The target is an EthD family reductase from Arthrobacter.

Target sequence: MTYTLAFLTRPKPGITLEKFYQHYTEVHRPLAEKLPGLLSYRQTRILKEGYRGDDAIDYAAYSEYTFENEGDAATAFESPEGIALNEDTGRFMDWPSVLTIPLAELGTYRS

Starting nanobody, numbered sequentially along its chain: EVQLVESGGGVVQPGGSLRLSCVASRILDRTGQMAWYRQTPGNQRDWLATIFIFGFTRYADSVKGRFTVSRDNAKNTVYLQMNSLRPEDTALYYCRDATNDYWGQGTLVTVSS

All structures and outcomes described here are computed rather than measured, so they are plausible but untested predictions.

If T57K and R58S are introduced together in the binder's CDR2 loop, binding is predicted to improve. R58 hydrogen-bonds to the backbone of target N86 and rests against target W95. Serine gives up the hydrogen bond but keeps the tryptophan contact, while position 57 makes no lasting contact as either threonine or lysine. A small side chain may fit more comfortably beside W95, although the two substitutions cannot be credited separately. Both are carried forward.

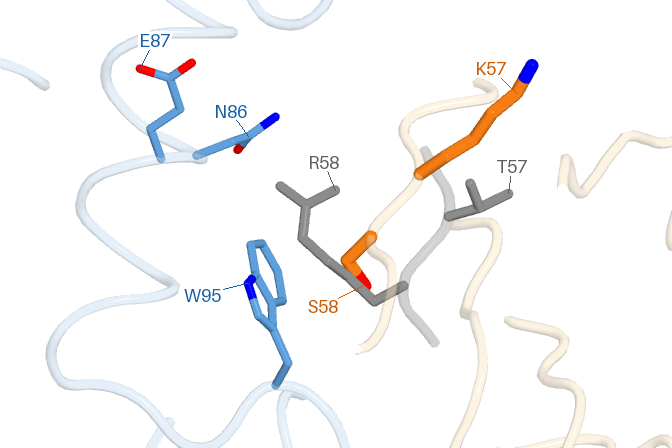
Binder substitutions R58S and T57K, with old side chains in gray, new ones in orange and target N86, E87 and W95 in blue. The close-ups each come from a single predicted structure, whose polar contacts are dashed; the text follows the consensus of the predictions, so the two can differ.

Judged against the best design so far, Q33V in CDR1 greatly diminishes predicted binding. The glutamine hydrogen-bonds to the backbone of target V98 and T100 and lies against target L99. With valine, the binder has no reliable placement on the target. Exposed backbone groups need polar partners when they become buried, and a short hydrocarbon side chain cannot serve as one, which probably explains the loss. Q33 stays.

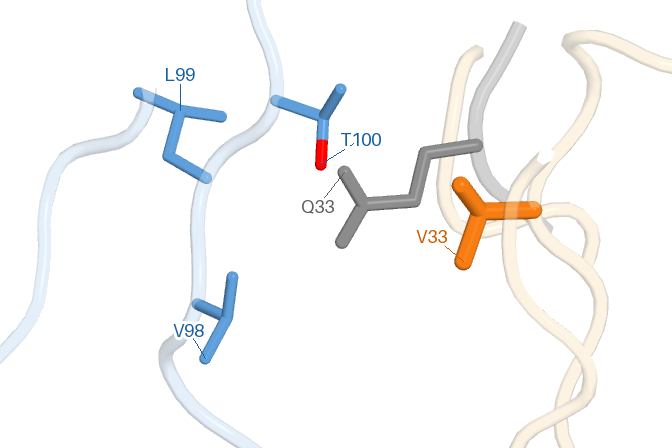
Binder substitution Q33V with target V98, L99 and T100.

Next come Q33Y, I53Y and S58L together, and the predicted verdict is a large loss. The original residues touch different parts of the target: Q33 holds the stretch from V98 to T100, I53 meets P102, and S58 meets W95. The variant yields no trustworthy bound structure, so its new contacts are unknown. Losing the glutamine could be enough to account for this, though the added bulk at 53 and 58 may contribute. None of the three is kept.

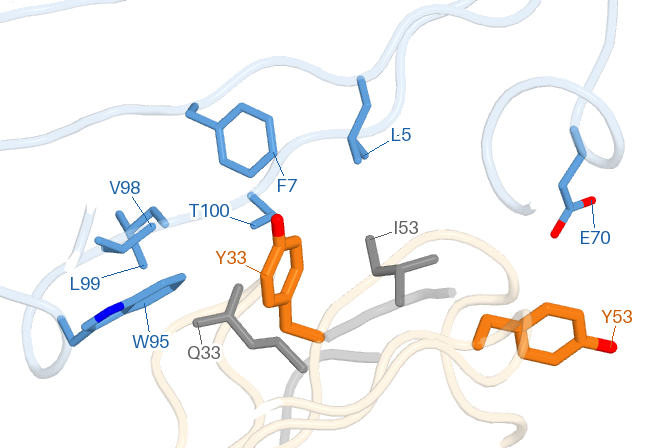
Binder substitutions Q33Y and I53Y with target L5, F7, E70, W95 and V98 to T100.

The T99A variant is predicted to bind about as well as the best design so far. The binder's T99, in CDR3, only grazes the target's L99, and alanine does the same. The threonine's hydroxyl and methyl groups thus seem to add little to the interface. With no advantage to alanine, the substitution is set aside.

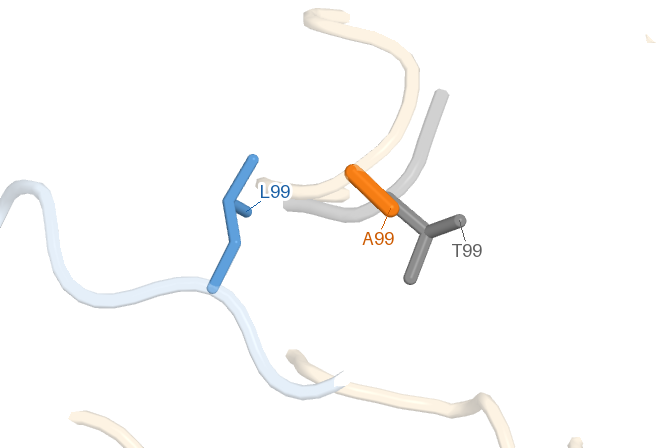
Binder substitution T99A beside target L99.

If F56L is introduced in CDR2, predicted binding stays about the same. Phenylalanine lies against target N86 and W95, whereas leucine retains only N86. Elsewhere, binder R30 gains a salt bridge to target E70. The lost and gained contacts may offset one another, and an aromatic ring does not appear essential at 56. The best design so far is unchanged.

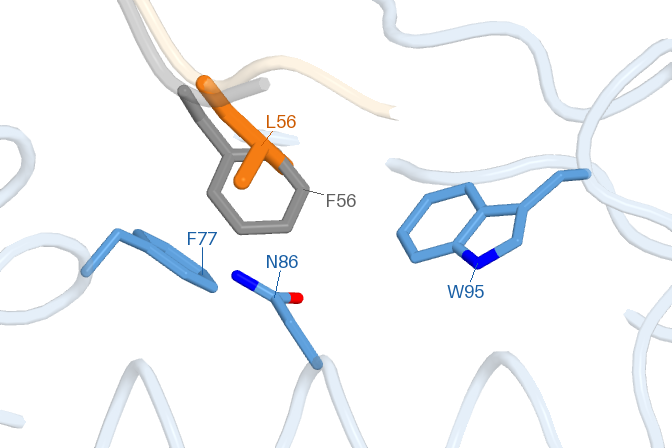
Binder substitution F56L with target F77, N86 and W95.

Compared with the best design so far, Q33M is expected to bind far more weakly. In place of glutamine's hydrogen bonds to target V98 and T100 and its contact with L99, there is again no dependable binding arrangement. Methionine is an informative replacement because it is flexible and close to glutamine in size, but lacks the amide. Filling the space is apparently insufficient, which points to hydrogen bonding as the job of this position. Q33 is retained.

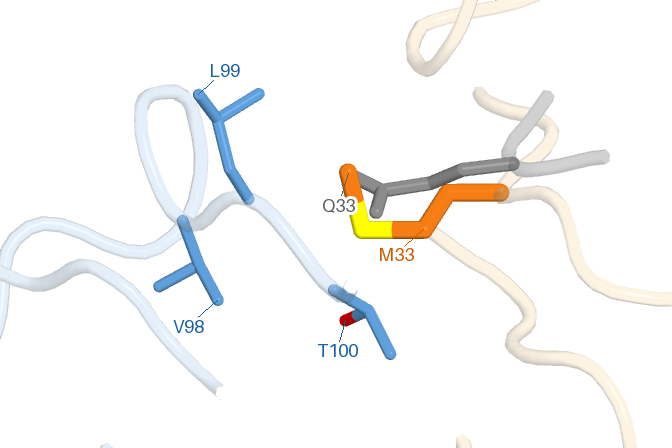
Binder substitution Q33M with target V98, L99 and T100.

For F52V in CDR2 combined with R96P in CDR3, the computed verdict is a large loss. F52 spans target W95, V98 and T100, while valine just brushes T100. Binder R96 lightly touches target P96, and its replacement makes no persistent contact. The effects spread: binder Q33 and I53 lose their packing against target L99 and P102, respectively. Binder T50 and S58 gain interactions with target W95, and the K57 backbone bonds to target N86, apparently without compensating. The smaller side chain at 52 may loosen the interface, or proline may distort the base of CDR3. The pair leaves the cause open and is discarded.

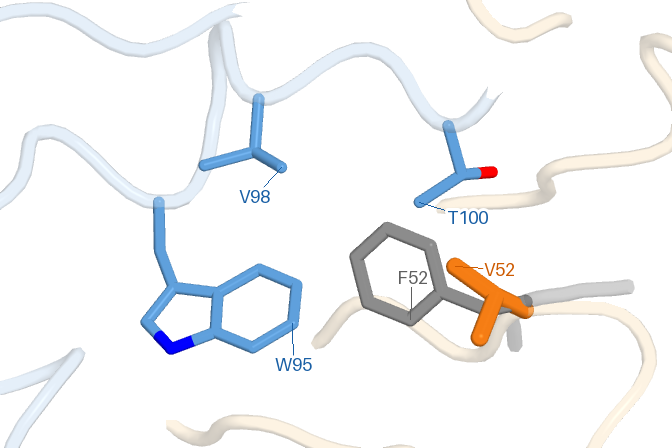
Binder substitution F52V with target W95, V98 and T100.

The S58Y variant is predicted to bind worse than the best design so far. Tyrosine touches target W95 just as serine does, but the binder's framework residue W47 loses its own contact with that tryptophan. A plausible reading is that a ring at 58 crowds a spot that several binder residues share. Serine stays.

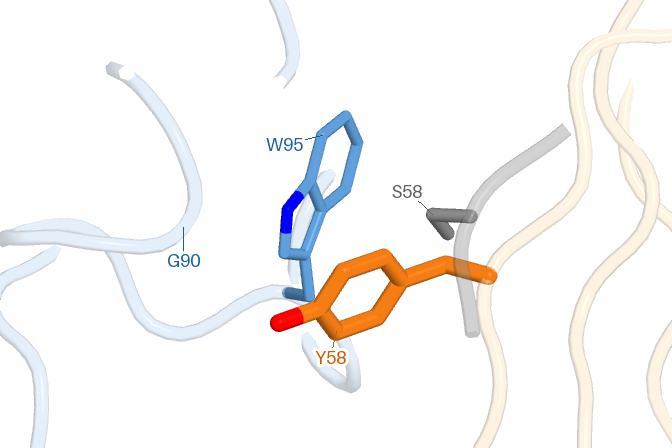
Binder substitution S58Y with target G90 and W95.

If S58F is introduced instead, the prediction is a severe impairment. Phenylalanine keeps the contact with target W95 and also reaches target N86, yet binder F56 comes away from W95. Both aromatic substitutions at 58 therefore cost a neighbor its contact, consistent with crowding, although the contacts do not explain why phenylalanine fares worse than tyrosine. A side chain can touch more of the target while the interface as a whole suffers. This one is dropped too.

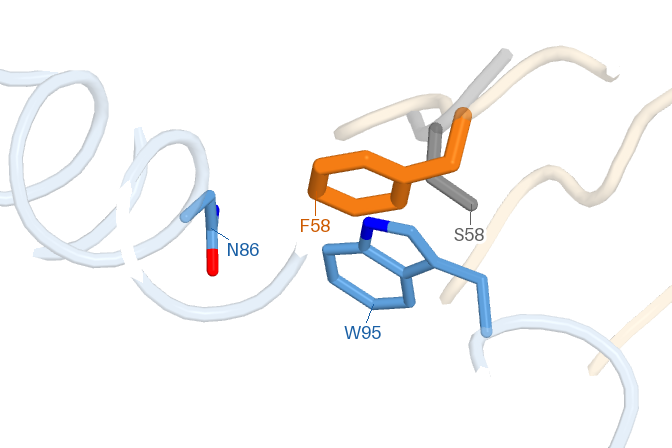
Binder substitution S58F with target N86 and W95.

Set against the best design so far, F52Y, I53R and F54T together sharply reduce predicted binding. Y52 gains a hydrogen bond to the backbone of target W95 and still touches W95 and V98, but lets go of T100. R53 keeps target P102 and adds both packing and a backbone hydrogen bond at target T100. Meanwhile, F54 had nestled among target Y3, L5, E70 and A74, and threonine reaches only F77. The new hydrogen bonds may fail to repay the loss of that largely nonpolar packing, but any of the three could be responsible. All are left behind.

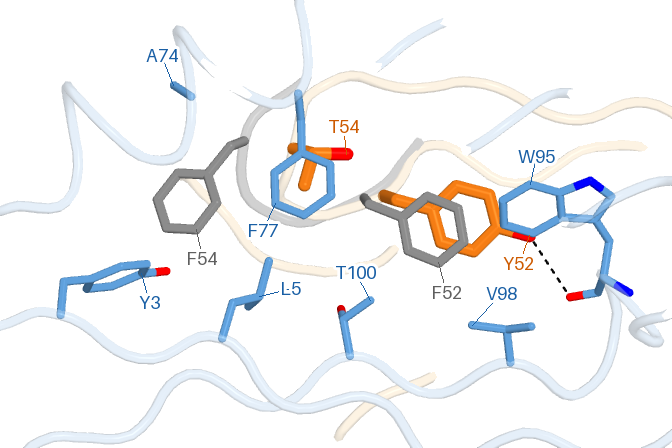
Binder substitutions F54T and F52Y with target Y3, L5, A74, F77, W95, V98 and T100.

For F56I alone, the predicted verdict is a gain. Isoleucine preserves phenylalanine's contacts with target N86 and W95 and adds target F77, although binder I53 loses touch with target P102. Leucine has the same atoms and brought no benefit here, so shape seems to matter more than hydrophobicity alone. Isoleucine branches closer to the backbone, which may suit the space between the two target rings. F56I joins the best design so far.

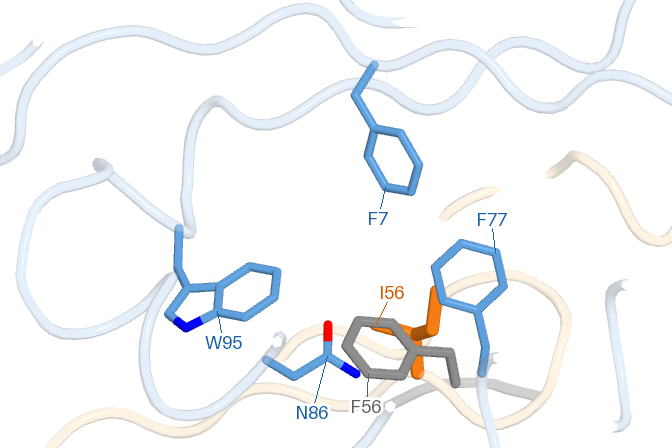
Binder substitution F56I with target F7, F77, N86 and W95.

The F54W variant is expected to bind worse than this updated design. Phenylalanine at 54 now sits among target Y3, L5, E70, A73, A74 and F77, where a strand meets a helix. Tryptophan touches exactly the same residues, so the contacts alone do not explain the decline. Its larger ring system may fit the space less comfortably. F54 is kept.

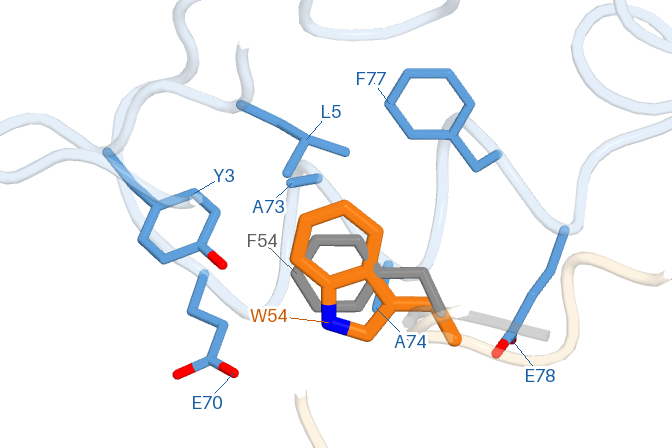
Binder substitution F54W with target Y3, L5, E70, A73, A74, F77 and E78.

If F52L, F54I and I56L are introduced together, binding is predicted to fall steeply. L52 keeps target T100 but loses W95 and V98, and I54 retains only L5 and F77 of the target pocket. L56 holds all of isoleucine's partners and adds target F7. Elsewhere, the binder's K57 backbone and S58 gain hydrogen bonds to target N86 and W95, respectively, while I53 loses target L5. Each substitution preserves hydrophobic character, but reshaping three neighbors at once may spoil their collective fit. None is adopted.

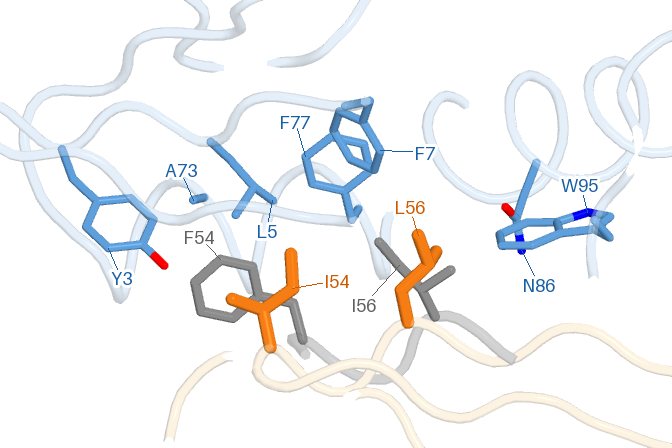
Binder substitutions F54I and I56L with target Y3, L5, F7, A73, F77, N86 and W95.

Judged against the best design so far, the combination of I53L, S58G and T99Y improves predicted binding. Binder T99 has no stable contact at this stage, whereas tyrosine reaches across to lie against target L99. The other two positions make lighter contact than before: L53 skims target Y3, L5 and P102 where isoleucine pressed on L5, and G58 only grazes target W95. The backbone of binder K57 also gains a hydrogen bond to target N86. Tyrosine may bury useful nonpolar surface, and glycine may let the neighboring backbone settle closer, but their contributions are not isolated. All three substitutions are carried forward.

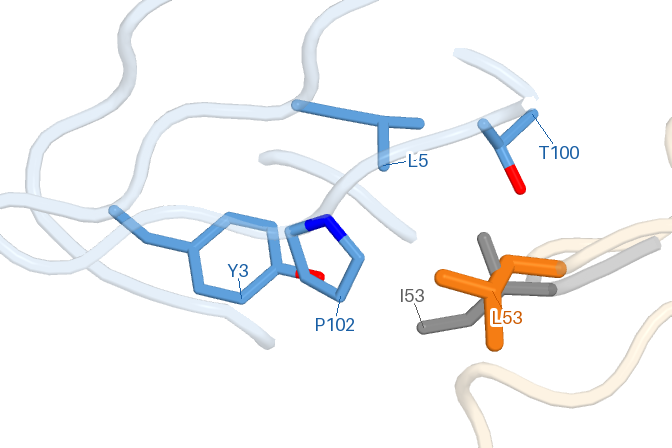
Binder substitution I53L with target Y3, L5, T100 and P102.

With F52A and F54V together, the computed verdict is roughly neutral. A52 retains only target T100, giving up W95 and V98. V54 still meets target Y3, A73, A74 and F77 but loses L5 and E70, and binder L53 takes up the contact with L5. Also lost are binder Q33's packing on target L99, the K57 hydrogen bond to target N86, and a salt bridge from binder K64 to target E87. The contacts do not explain why so many losses cost so little. The result does caution against blaming the earlier setbacks simply on removing these rings. Neither substitution is kept.

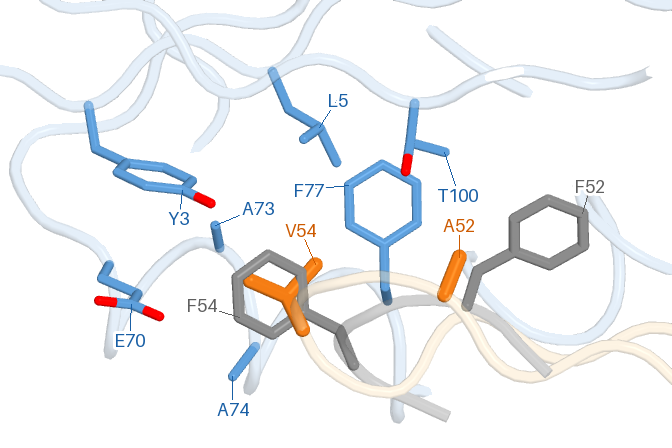
Binder substitutions F54V and F52A with target Y3, L5, E70, A73, A74, F77 and T100.

The variant carrying F54V, A98M and N100Y is expected to bind about as well as the best design so far. Valine keeps target Y3, A73 and A74 while losing L5, E70 and F77, and binder L53 again settles against L5, perhaps partly compensating. In CDR3, M98 brushes target P96 where alanine had no regular partner, and binder position 100 makes no sustained contact before or after. These larger CDR3 side chains seem to add little interface, and the design stays as it is.

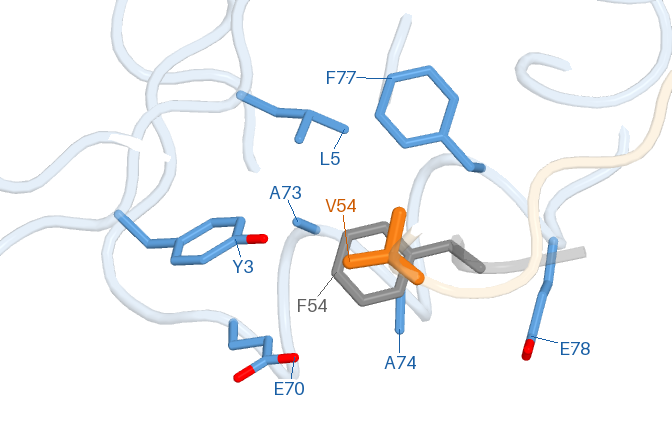
Binder substitution F54V with target Y3, L5, E70, A73, A74, F77 and E78.

If T31I, M34A and F52A are introduced, little change in binding is expected. In CDR1, I31 loses threonine's contact with target P102, while position 34 has no consistent target contact in either form. A52 again keeps only target T100, and the binder loses both Q33's packing on target L99 and K64's salt bridge to target E87. Binder T50 now meets target W95 and may partly stand in for the missing ring, although the same contact did not rescue F52V with R96P. These substitutions are not carried forward.

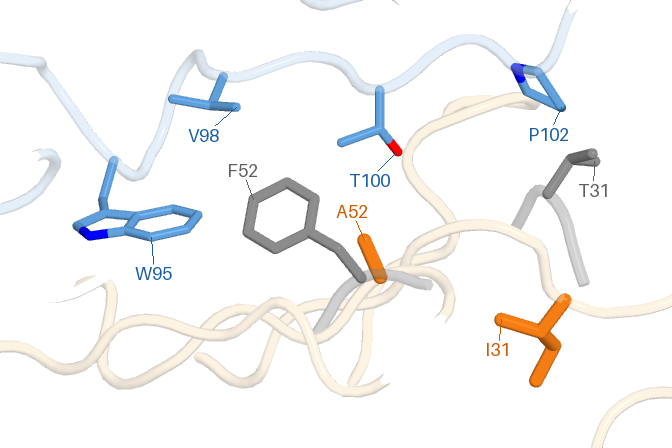
Binder substitutions F52A and T31I with target W95, V98, T100 and P102.

The best design overall differs from the start by I53L, F56I, T57K, R58G and T99Y. It is predicted to bind far better than the starting nanobody, and its interface is modeled with confidence.

Final sequence: EVQLVESGGGVVQPGGSLRLSCVASRILDRTGQMAWYRQTPGNQRDWLATIFLFGIKGYADSVKGRFTVSRDNAKNTVYLQMNSLRPEDTALYYCRDAYNDYWGQGTLVTVSS

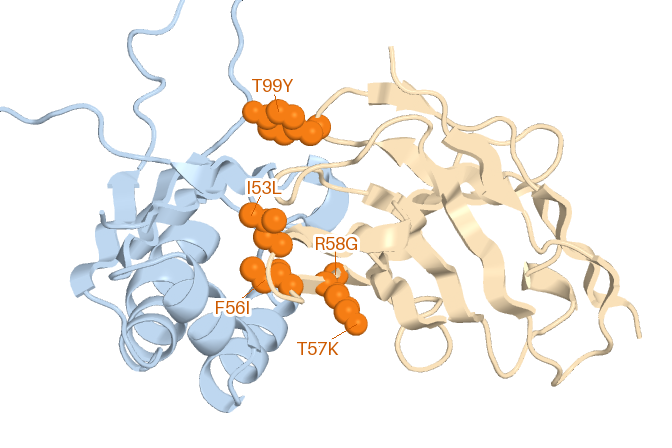
The whole final complex, with the target in pale blue, the binder in pale orange and the side chains that differ from the start as orange spheres.

For this target, the predictions favor a polar anchor next to well-fitted hydrophobic packing. The clearest preference is for glutamine at binder position 33, where it hydrogen-bonds to the backbone of target V98 and T100. In CDR2, isoleucine is favored at 56, lying against target F7, F77 and W95 in the final complex. Phenylalanine at 52 covers target W95, V98 and T100, and phenylalanine at 54 fills the pocket between the target's Y3 and L5 and its helix from E70 to F77. Alanine at 52 and valine at 54 are nevertheless tolerated in the combinations tried on the final design.

The favored designs also keep binder position 58 small, as serine or glycine, beside target W95. The best of them combines this with leucine at 53, a K57 backbone hydrogen bond to target N86, and tyrosine at 99 against target L99. Around this core, binder W47 rests on target W95 and P96, and binder R30, D61 and K64 form salt bridges with target E70, K12 and E87, respectively, though none of these four was substituted. The predictions argue against replacing the amide at 33, putting an aromatic ring at 58 or enlarging 54 to tryptophan. Less conclusively, they also disfavor proline at binder position 96 and reshaping three hydrophobic CDR2 residues at once.